# Mutations in a minibinder against a cyanobacterial protein

The target is a putative restriction endonuclease domain-containing protein from Cyanophyceae.

Target sequence: MTQAIVTTTETVNNPISSESSISKPEEQLLWASSDLELMPNNGNRYEIINGELYVTRAPHNKHQKTCGRFFTVLDVWSRATKLGEAEIGAGLIFGDNDDVIPDVIWMSKEKYAALIDDTGHFRGAPELVIEVLSSGTDNEKRDRQVKLKLYSNHGVLEYWIADWRTKQIEIYRRENGILKLAMTLFNSDTLTSPLLPEFSCLISQLFE

Starting binder sequence: MSDVEFASPEERRRAALKAVRAALPDGEDVADYRLQLSSNNGVIMTPKDNPDGPATVTRFRAVPRR

The predicted pose of the binder on its target:
Amino acid sequence: MTQAIVTTTETVNNPISSESSISKPEEQLLWASSDLELMPNNGNRYEIINGELYVTRAPHNKHQKTCGRFFTVLDVWSRATKLGEAEIGAGLIFGDNDDVIPDVIWMSKEKYAALIDDTGHFRGAPELVIEVLSSGTDNEKRDRQVKLKLYSNHGVLEYWIADWRTKQIEIYRRENGILKLAMTLFNSDTLTSPLLPEFSCLISQLFE
Amino acid sequence: MSDVEFASPEERRRAALKAVRAALPDGEDVADYRLQLSSNNGVIMTPKDNPDGPATVTRFRAVPRR
């Protein structure tokens, strides 16, 4: 005997701060990594951070181009040096309630071997994570606050936040156990990293 | 008139996602909302551009099919 699902919808003012007796903290359900298999295939990106579901609209074409440029410069360097692997749009799972899709990551060969699982997802912290900002207050809060804390807590060594609109890169580096803003690079600057010996890239080339 | 309980947390989340789809107005994108699961078989959809304004609460329940 199959079950039917019945729904009732209403509009509520201030549903979280309402004096109506809603007992949320004790009975709130967390989103899990396995729930992502149930999401519609509609071009949106679905991520889970601390059990909260983040849904991001299909990105601007310049966002995608910027991601591709970061991947390309890292992939060319990685293939030439054989020191690691770059990935674009890869699934990154820190736990059942933390399942994200960073725009670009880079891992040493040692980390790649340690983090890849049988399904082709990565389980744990890469050395380098790159997020390219999408417009909107919620997207910026996610990358500058929520994801920064997530990556810091799990041991990421460098976290780069790139903004194709302003042509700037914020570089966070792990210091004393947490990711701290080390510098902001502007369009005329050169990008380097202690993670990537002899890697060098004009910032302007990433935002063309 | 009797509801049945969901067989698993996964089936409950599946029902929640169906409820979101049913409640989403035509032409709207789920990406424009914050989605929260509630303790009373509900999904709260709060518009990202008006987080202090009205939200949509959709309750869902399972019933035997006849």

All structures and binding effects described here come from calculation rather than experiment.

## A31S, L37A and A62F

Together, A31S, L37A and A62F leave predicted binding essentially unchanged, so the starting design remains the parent. In a binder loop, Ala31 lies against target Val55 and Arg57, whereas Ser31 meets Leu53, Tyr54 and Val55. Shortening binder Leu37 exchanges packing on target Leu29 and Trp31 for a backbone hydrogen bond with Glu27, and binder position 62 moves from target Gln3 to Thr2 and Ala4. The whole binder shifts, and its gains and losses may cancel.

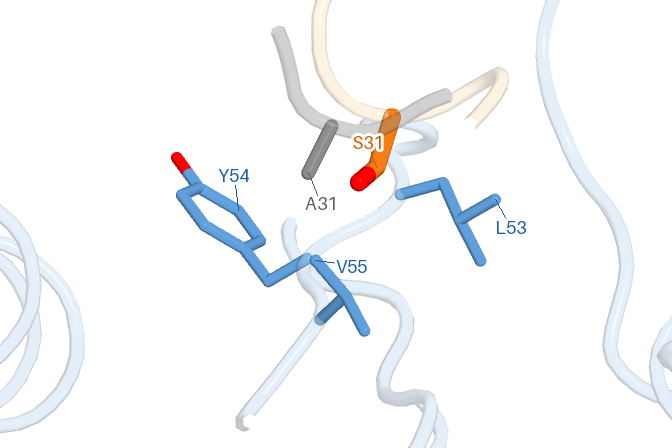
A31S beside target Leu53, Tyr54 and Val55 (blue), with the old side chain gray, the new one orange and the old binder laid onto the new pose. In every panel, a dashed line is a polar contact in that particular model; the text goes by what most predictions agree on, which may be fewer bonds.

## R65H

The predicted effect of R65H is neutral, and the parent is kept. Near the binder's C-terminus, both arginine and histidine contact and hydrogen-bond to target Thr2. Histidine also reaches target Gln3, without evident benefit.

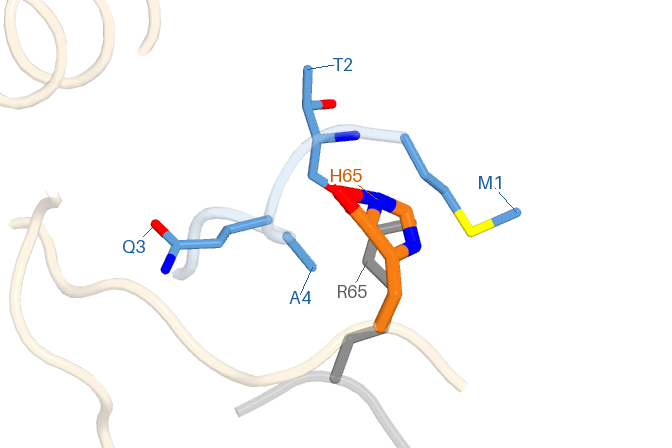
R65H with target Met1, Thr2, Gln3 and Ala4.

## A23H

A23H greatly improves predicted binding, and this mutant becomes the parent. Ala23, in the binder's helix, only grazes target Thr9, while histidine rests against target Thr7 and hydrogen-bonds to it. The longer side chain probably helps tie the helix to this target strand. Elsewhere on the helix, binder Arg14 gains a salt bridge with target Asp35 and a hydrogen bond to the Ser34 backbone, which may also contribute.

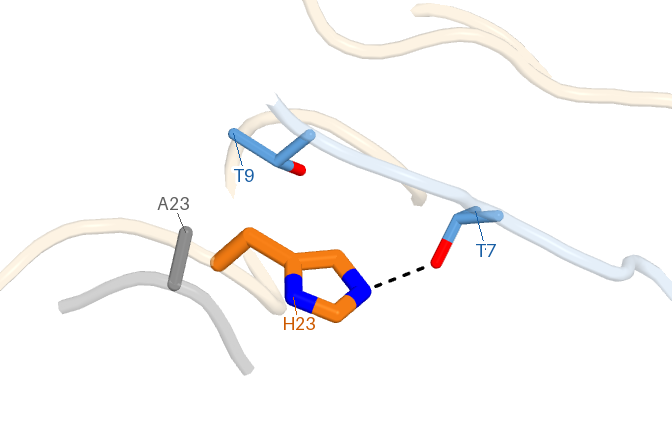
A23H with target Thr7 and Thr9.

## L35S, V57N and T58S

The calculation strongly disfavors the combination of L35S, V57N and T58S. In the parent, binder Leu35 covers target Trp31, binder Val57 contacts target Val12 and Ile22, and binder Thr58 hydrogen-bonds to target Thr9. The mutant cannot be placed reliably, so its contacts are unknown. Making two hydrophobic strand residues polar plausibly costs packing, but no single mutation can be blamed.

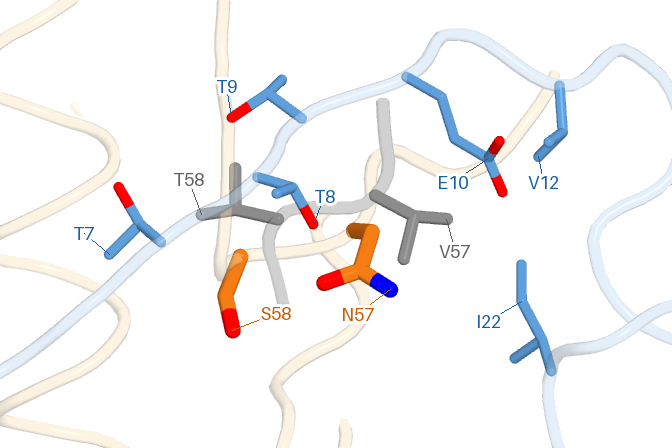
V57N and T58S laid onto the parent's pose, near target Thr9, Glu10, Val12 and Ile22.

## A19H, A31I and N40L

With A19H, A31I and N40L, predicted binding is greatly reduced. The parent's Ala19 sits against target Thr7, its Ala31 against target Leu53 to Val55, and its Asn40 hydrogen-bonds to the target Ser21 backbone. Larger residues may crowd the two alanine sites, and leucine has no side-chain group for hydrogen bonding. These explanations are tentative because the mutant yields no dependable bound structure.

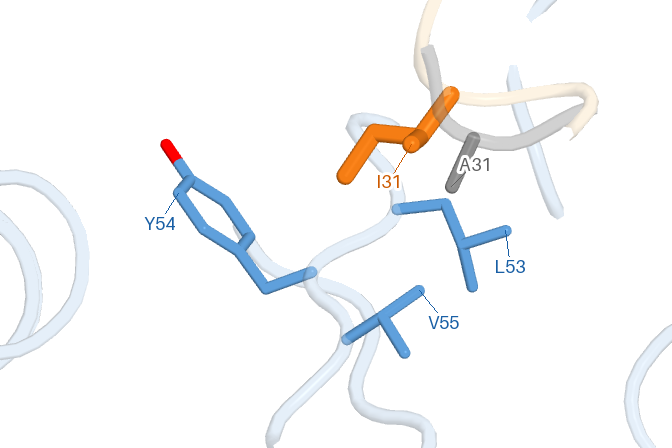
A31I with target Leu53, Tyr54 and Val55.

## H23G, Q36T and N40K

H23G, Q36T and N40K have a large negative predicted effect. Binder Gly23 loses the histidine's interactions with target Thr7, and glycine also tends to destabilize helices. The binder repositions, with residue 36 moving from target Pro25 to Gln28 and residue 40 switching its hydrogen bond from the backbone of target Ser21 to that of Lys24. Binder Arg14 also loses its bonds to target Ser34 and Asp35, suggesting that the benefit of A23H is undone.

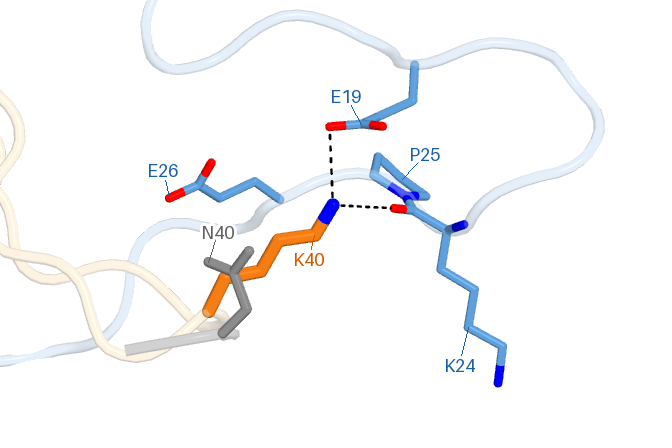
N40K near target Lys24, Pro25 and Glu26, with the old binder superimposed on the new pose.

## R21I

R21I is favored by the calculation and is carried forward. In the binder's helix, Arg21 hydrogen-bonds to the backbone of target Leu38 and touches Met39. Isoleucine gives up that bond but nestles against target Trp31, Leu38 and Met39. This nonpolar patch appears to suit a compact hydrophobic side chain better than a long, charged one.

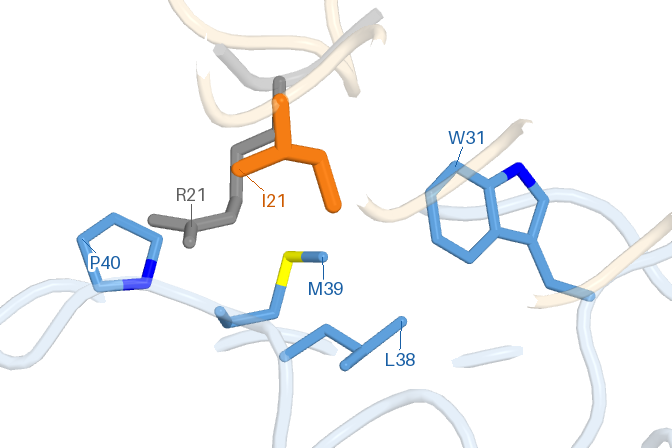
R21I with target Trp31, Leu38, Met39 and Pro40.

## L37S

L37S sharply reduces predicted binding. Leu37, in the binder's first strand, pairs through its backbone with target Glu27. Serine pairs with target Leu29 instead and contacts Leu29 and Trp31, while the binder shifts and its Arg13 and Leu17 leave target Leu29. The altered strand register may explain the penalty: a side chain can matter even where the interface contact runs through the backbone.

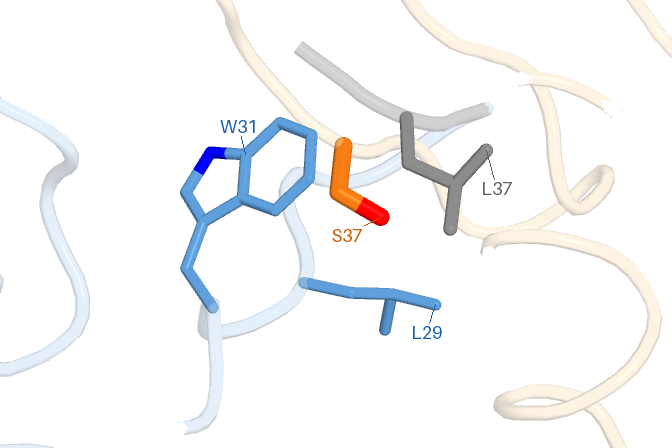
L37S near target Leu29 and Trp31, with the old binder superimposed on the new pose.

## L17F

Predicted binding is about the same with L17F, which is not retained. Leu17 of the binder's helix already lies against target Leu29, Trp31 and Asp35. Phenylalanine keeps these neighbors and adds Leu30, so the site seems to accept an aromatic ring without rewarding it.

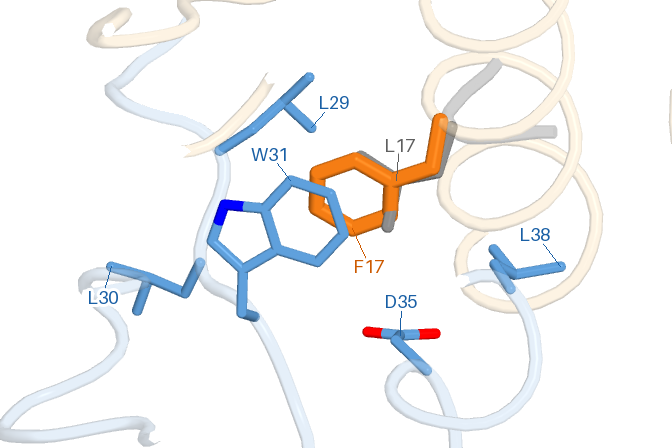
L17F with target Leu29, Leu30, Trp31, Asp35 and Leu38.

## L17Y, V30E and D32K

The mutant carrying L17Y, V30E and D32K is strongly disfavored by the calculation. In a displaced binder, Tyr17 keeps target Trp31 but trades Leu29 and Asp35 for Met39 and Pro40. Binder Glu30 abandons the valine's packing on target Trp31 and Met39 and hydrogen-bonds to Tyr46. The charge reversal at binder position 32 removes a salt bridge with target Arg57. Lost hydrophobic contact and charge repulsion could both contribute.

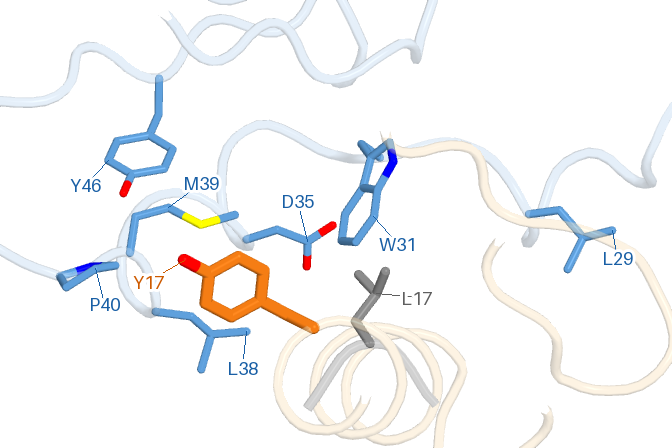
L17Y with target Leu29, Trp31, Asp35, Met39 and Pro40.

## H23V, L37T and S39E

The predicted effect of H23V, L37T and S39E is positive, and all three pass into the parent. Binder His23, which by this stage contacts target Val6, gives way to a valine resting on Thr7 and Thr9. Binder Thr37 keeps the backbone pairing with target Glu27, extends it to Glu26 and touches Leu29; its β-branched shape generally suits strands. Binder Glu39 hydrogen-bonds to target Ser23, where serine only brushes Lys24. Each change could help, but their shares cannot be separated.

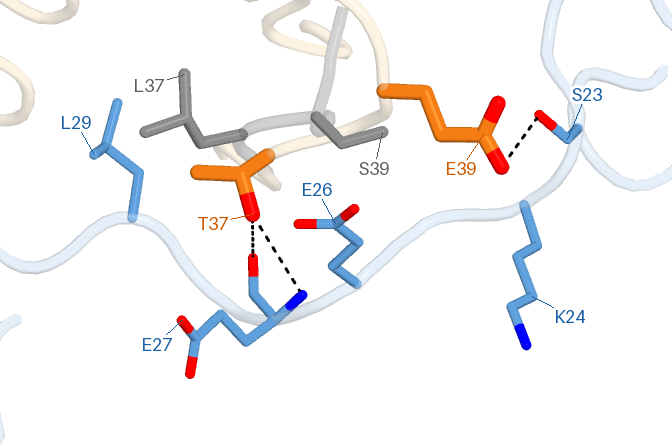
L37T and S39E with target Ser23, Lys24, Glu26, Glu27 and Leu29.

## L17F, A31S and R61V

Combining L17F, A31S and R61V reduces predicted binding. Binder Phe17 keeps the leucine's partners, while Ser31 loses target Tyr54. Binder Val61 lacks the arginine's packing and backbone hydrogen bond with target Val6. Since L17F alone and A31S in another combination are neutral on earlier parents, weakened strand pairing at position 61 is a likely, though unproven, cause.

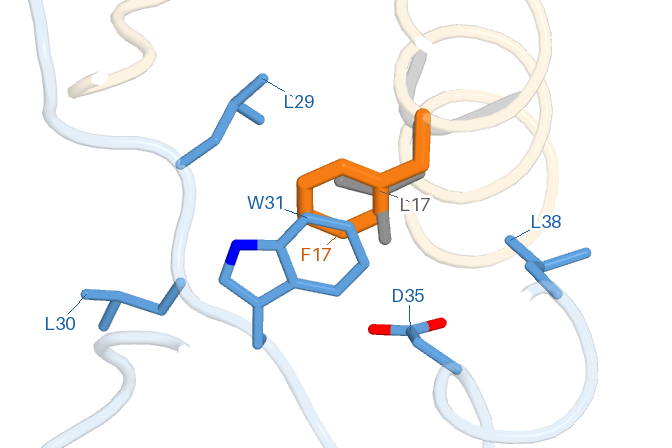
L17F beside target Leu29, Leu30, Trp31, Asp35 and Leu38.

## T37K

T37K leaves predicted binding largely unchanged, and threonine stays in the parent. Binder Lys37 loses the backbone bond with target Glu26 but preserves the one with Glu27 and still touches Leu29. Set beside L37S, this suggests that holding the register at target Glu27 matters more than a particular side-chain shape.

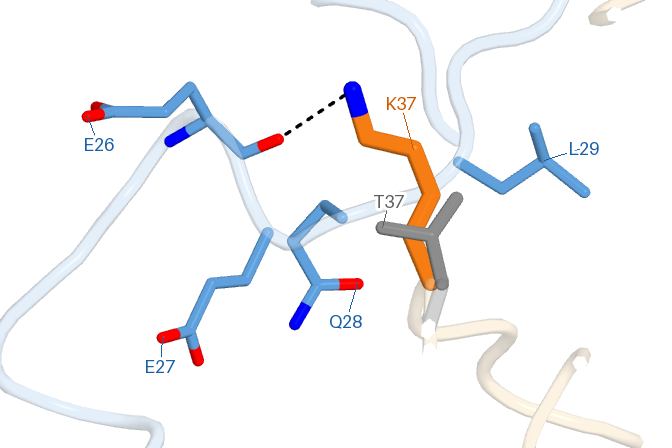
T37K with target Glu26, Glu27, Gln28 and Leu29.

## K48E, A55L and R59P

Predicted binding falls steeply with K48E, A55L and R59P. Reversing the charge of binder Lys48 removes its salt bridge to target Glu52. In the binder's third strand, Ala55 and Arg59 pair with the backbones of target Val12 and Thr8, and both pairings vanish. Proline has no amide hydrogen to donate and fits poorly within a sheet, which may help explain why the binder shifts and its Leu55 ends up against target Ala4 and Ile5.

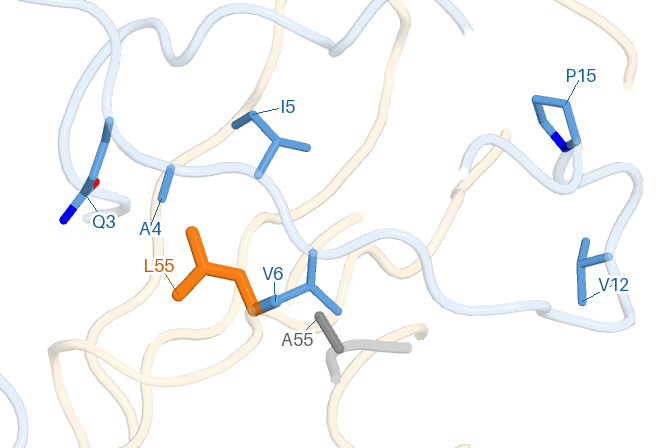
A55L with target Ala4, Ile5, Val12 and Pro15.

## L17F, Q36P and T56R

For L17F, Q36P and T56R, the predicted effect is strongly negative. Binder Phe17 again adds target Leu30, and Arg56 touches target Thr9 as threonine does. Binder Pro36 loses the glutamine's contact with target Pro25. A proline between binder Leu35 and Thr37, which both pair with the target backbone, could distort the first strand, although a cost from T56R cannot be excluded.

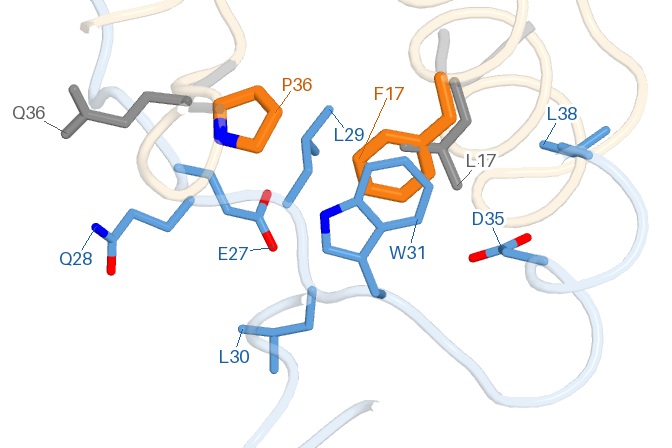
L17F and Q36P with target Glu27 to Trp31, Asp35 and Leu38.

## V23L, A31I and D52N

V23L, A31I and D52N are together heavily disfavored by the calculation. Binder Leu23 loses target Thr7 and only skims Thr9, while Ile31 keeps target Tyr54 and Val55 but loses Leu53. Binder position 52 has little contact in either form. Both enlarged hydrophobic residues thus engage less of the target, suggesting that shape counts for more than bulk here.

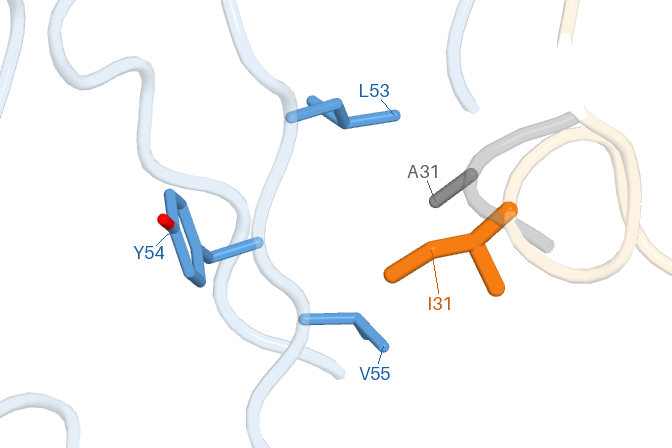
A31I beside target Leu53, Tyr54 and Val55.

## A31Y, L35A and R59K

A31Y, L35A and R59K greatly reduce predicted binding. Binder Tyr31 retains only target Val55 among the alanine's partners. Binder Ala35 no longer reaches target Trp31, and binder Lys59 lacks the arginine's hydrogen bond to the target Ser21 backbone. Strand pairing survives at both positions, so the penalty probably involves side chains.

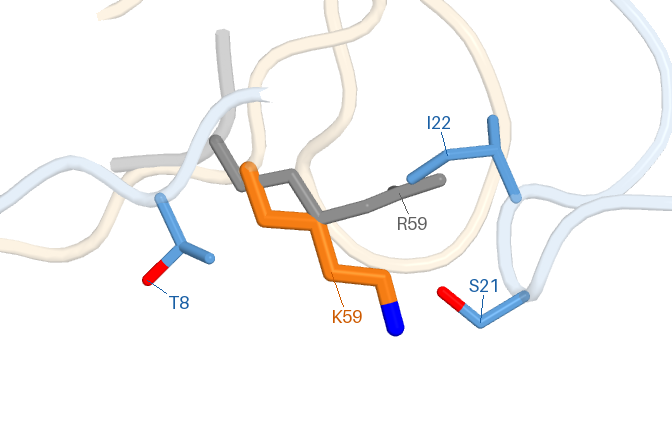
R59K with target Thr8, Ser21 and Ile22.

## The design with R21I, A23V, L37T and S39E

The best design carries R21I, A23V (by way of histidine), L37T and S39E, and its predicted binding is greatly improved over the start.

Final binder sequence: MSDVEFASPEERRRAALKAVIAVLPDGEDVADYRLQTSENNGVIMTPKDNPDGPATVTRFRAVPRR

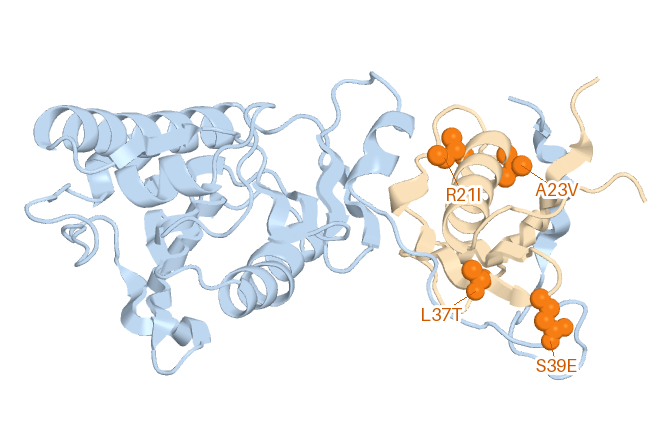
The final complex, with the target pale blue, the binder pale orange and side chains that differ from the start as orange spheres.

The predictions favor a binder that pairs with two stretches of target backbone. Binder residues 55, 57, 59, 61, 63 and 65 run along target Val12 to Thr2, while binder Leu35 and Thr37 pair with target Leu29, Glu27 and Glu26. Position 37 accepts leucine, threonine or lysine, but serine alters the register and is strongly disfavored.

Around these strands, the calculation favors hydrophobic side chains at binder positions 17, 21, 30 and 35, covering target Leu29, Trp31, Leu38 and Met39. Leucine or phenylalanine serves at 17, and isoleucine is preferred to arginine at 21. Binder position 23 does best with histidine or valine against the target strand around Thr7, and a small residue at 31 fits target Leu53 to Val55. Charges are complementary: binder Arg13 and Arg14 meet target Asp35, binder Asp32 meets target Arg57, and binder Lys48 meets target Glu52.

The predictions argue against proline in the pairing strands, glycine at 23, bulky residues at 31, small or polar replacements at 30, 35 and 57, and charge reversal at 32 or 48. These warnings come from combined mutations, so each is less certain than a preference tested alone.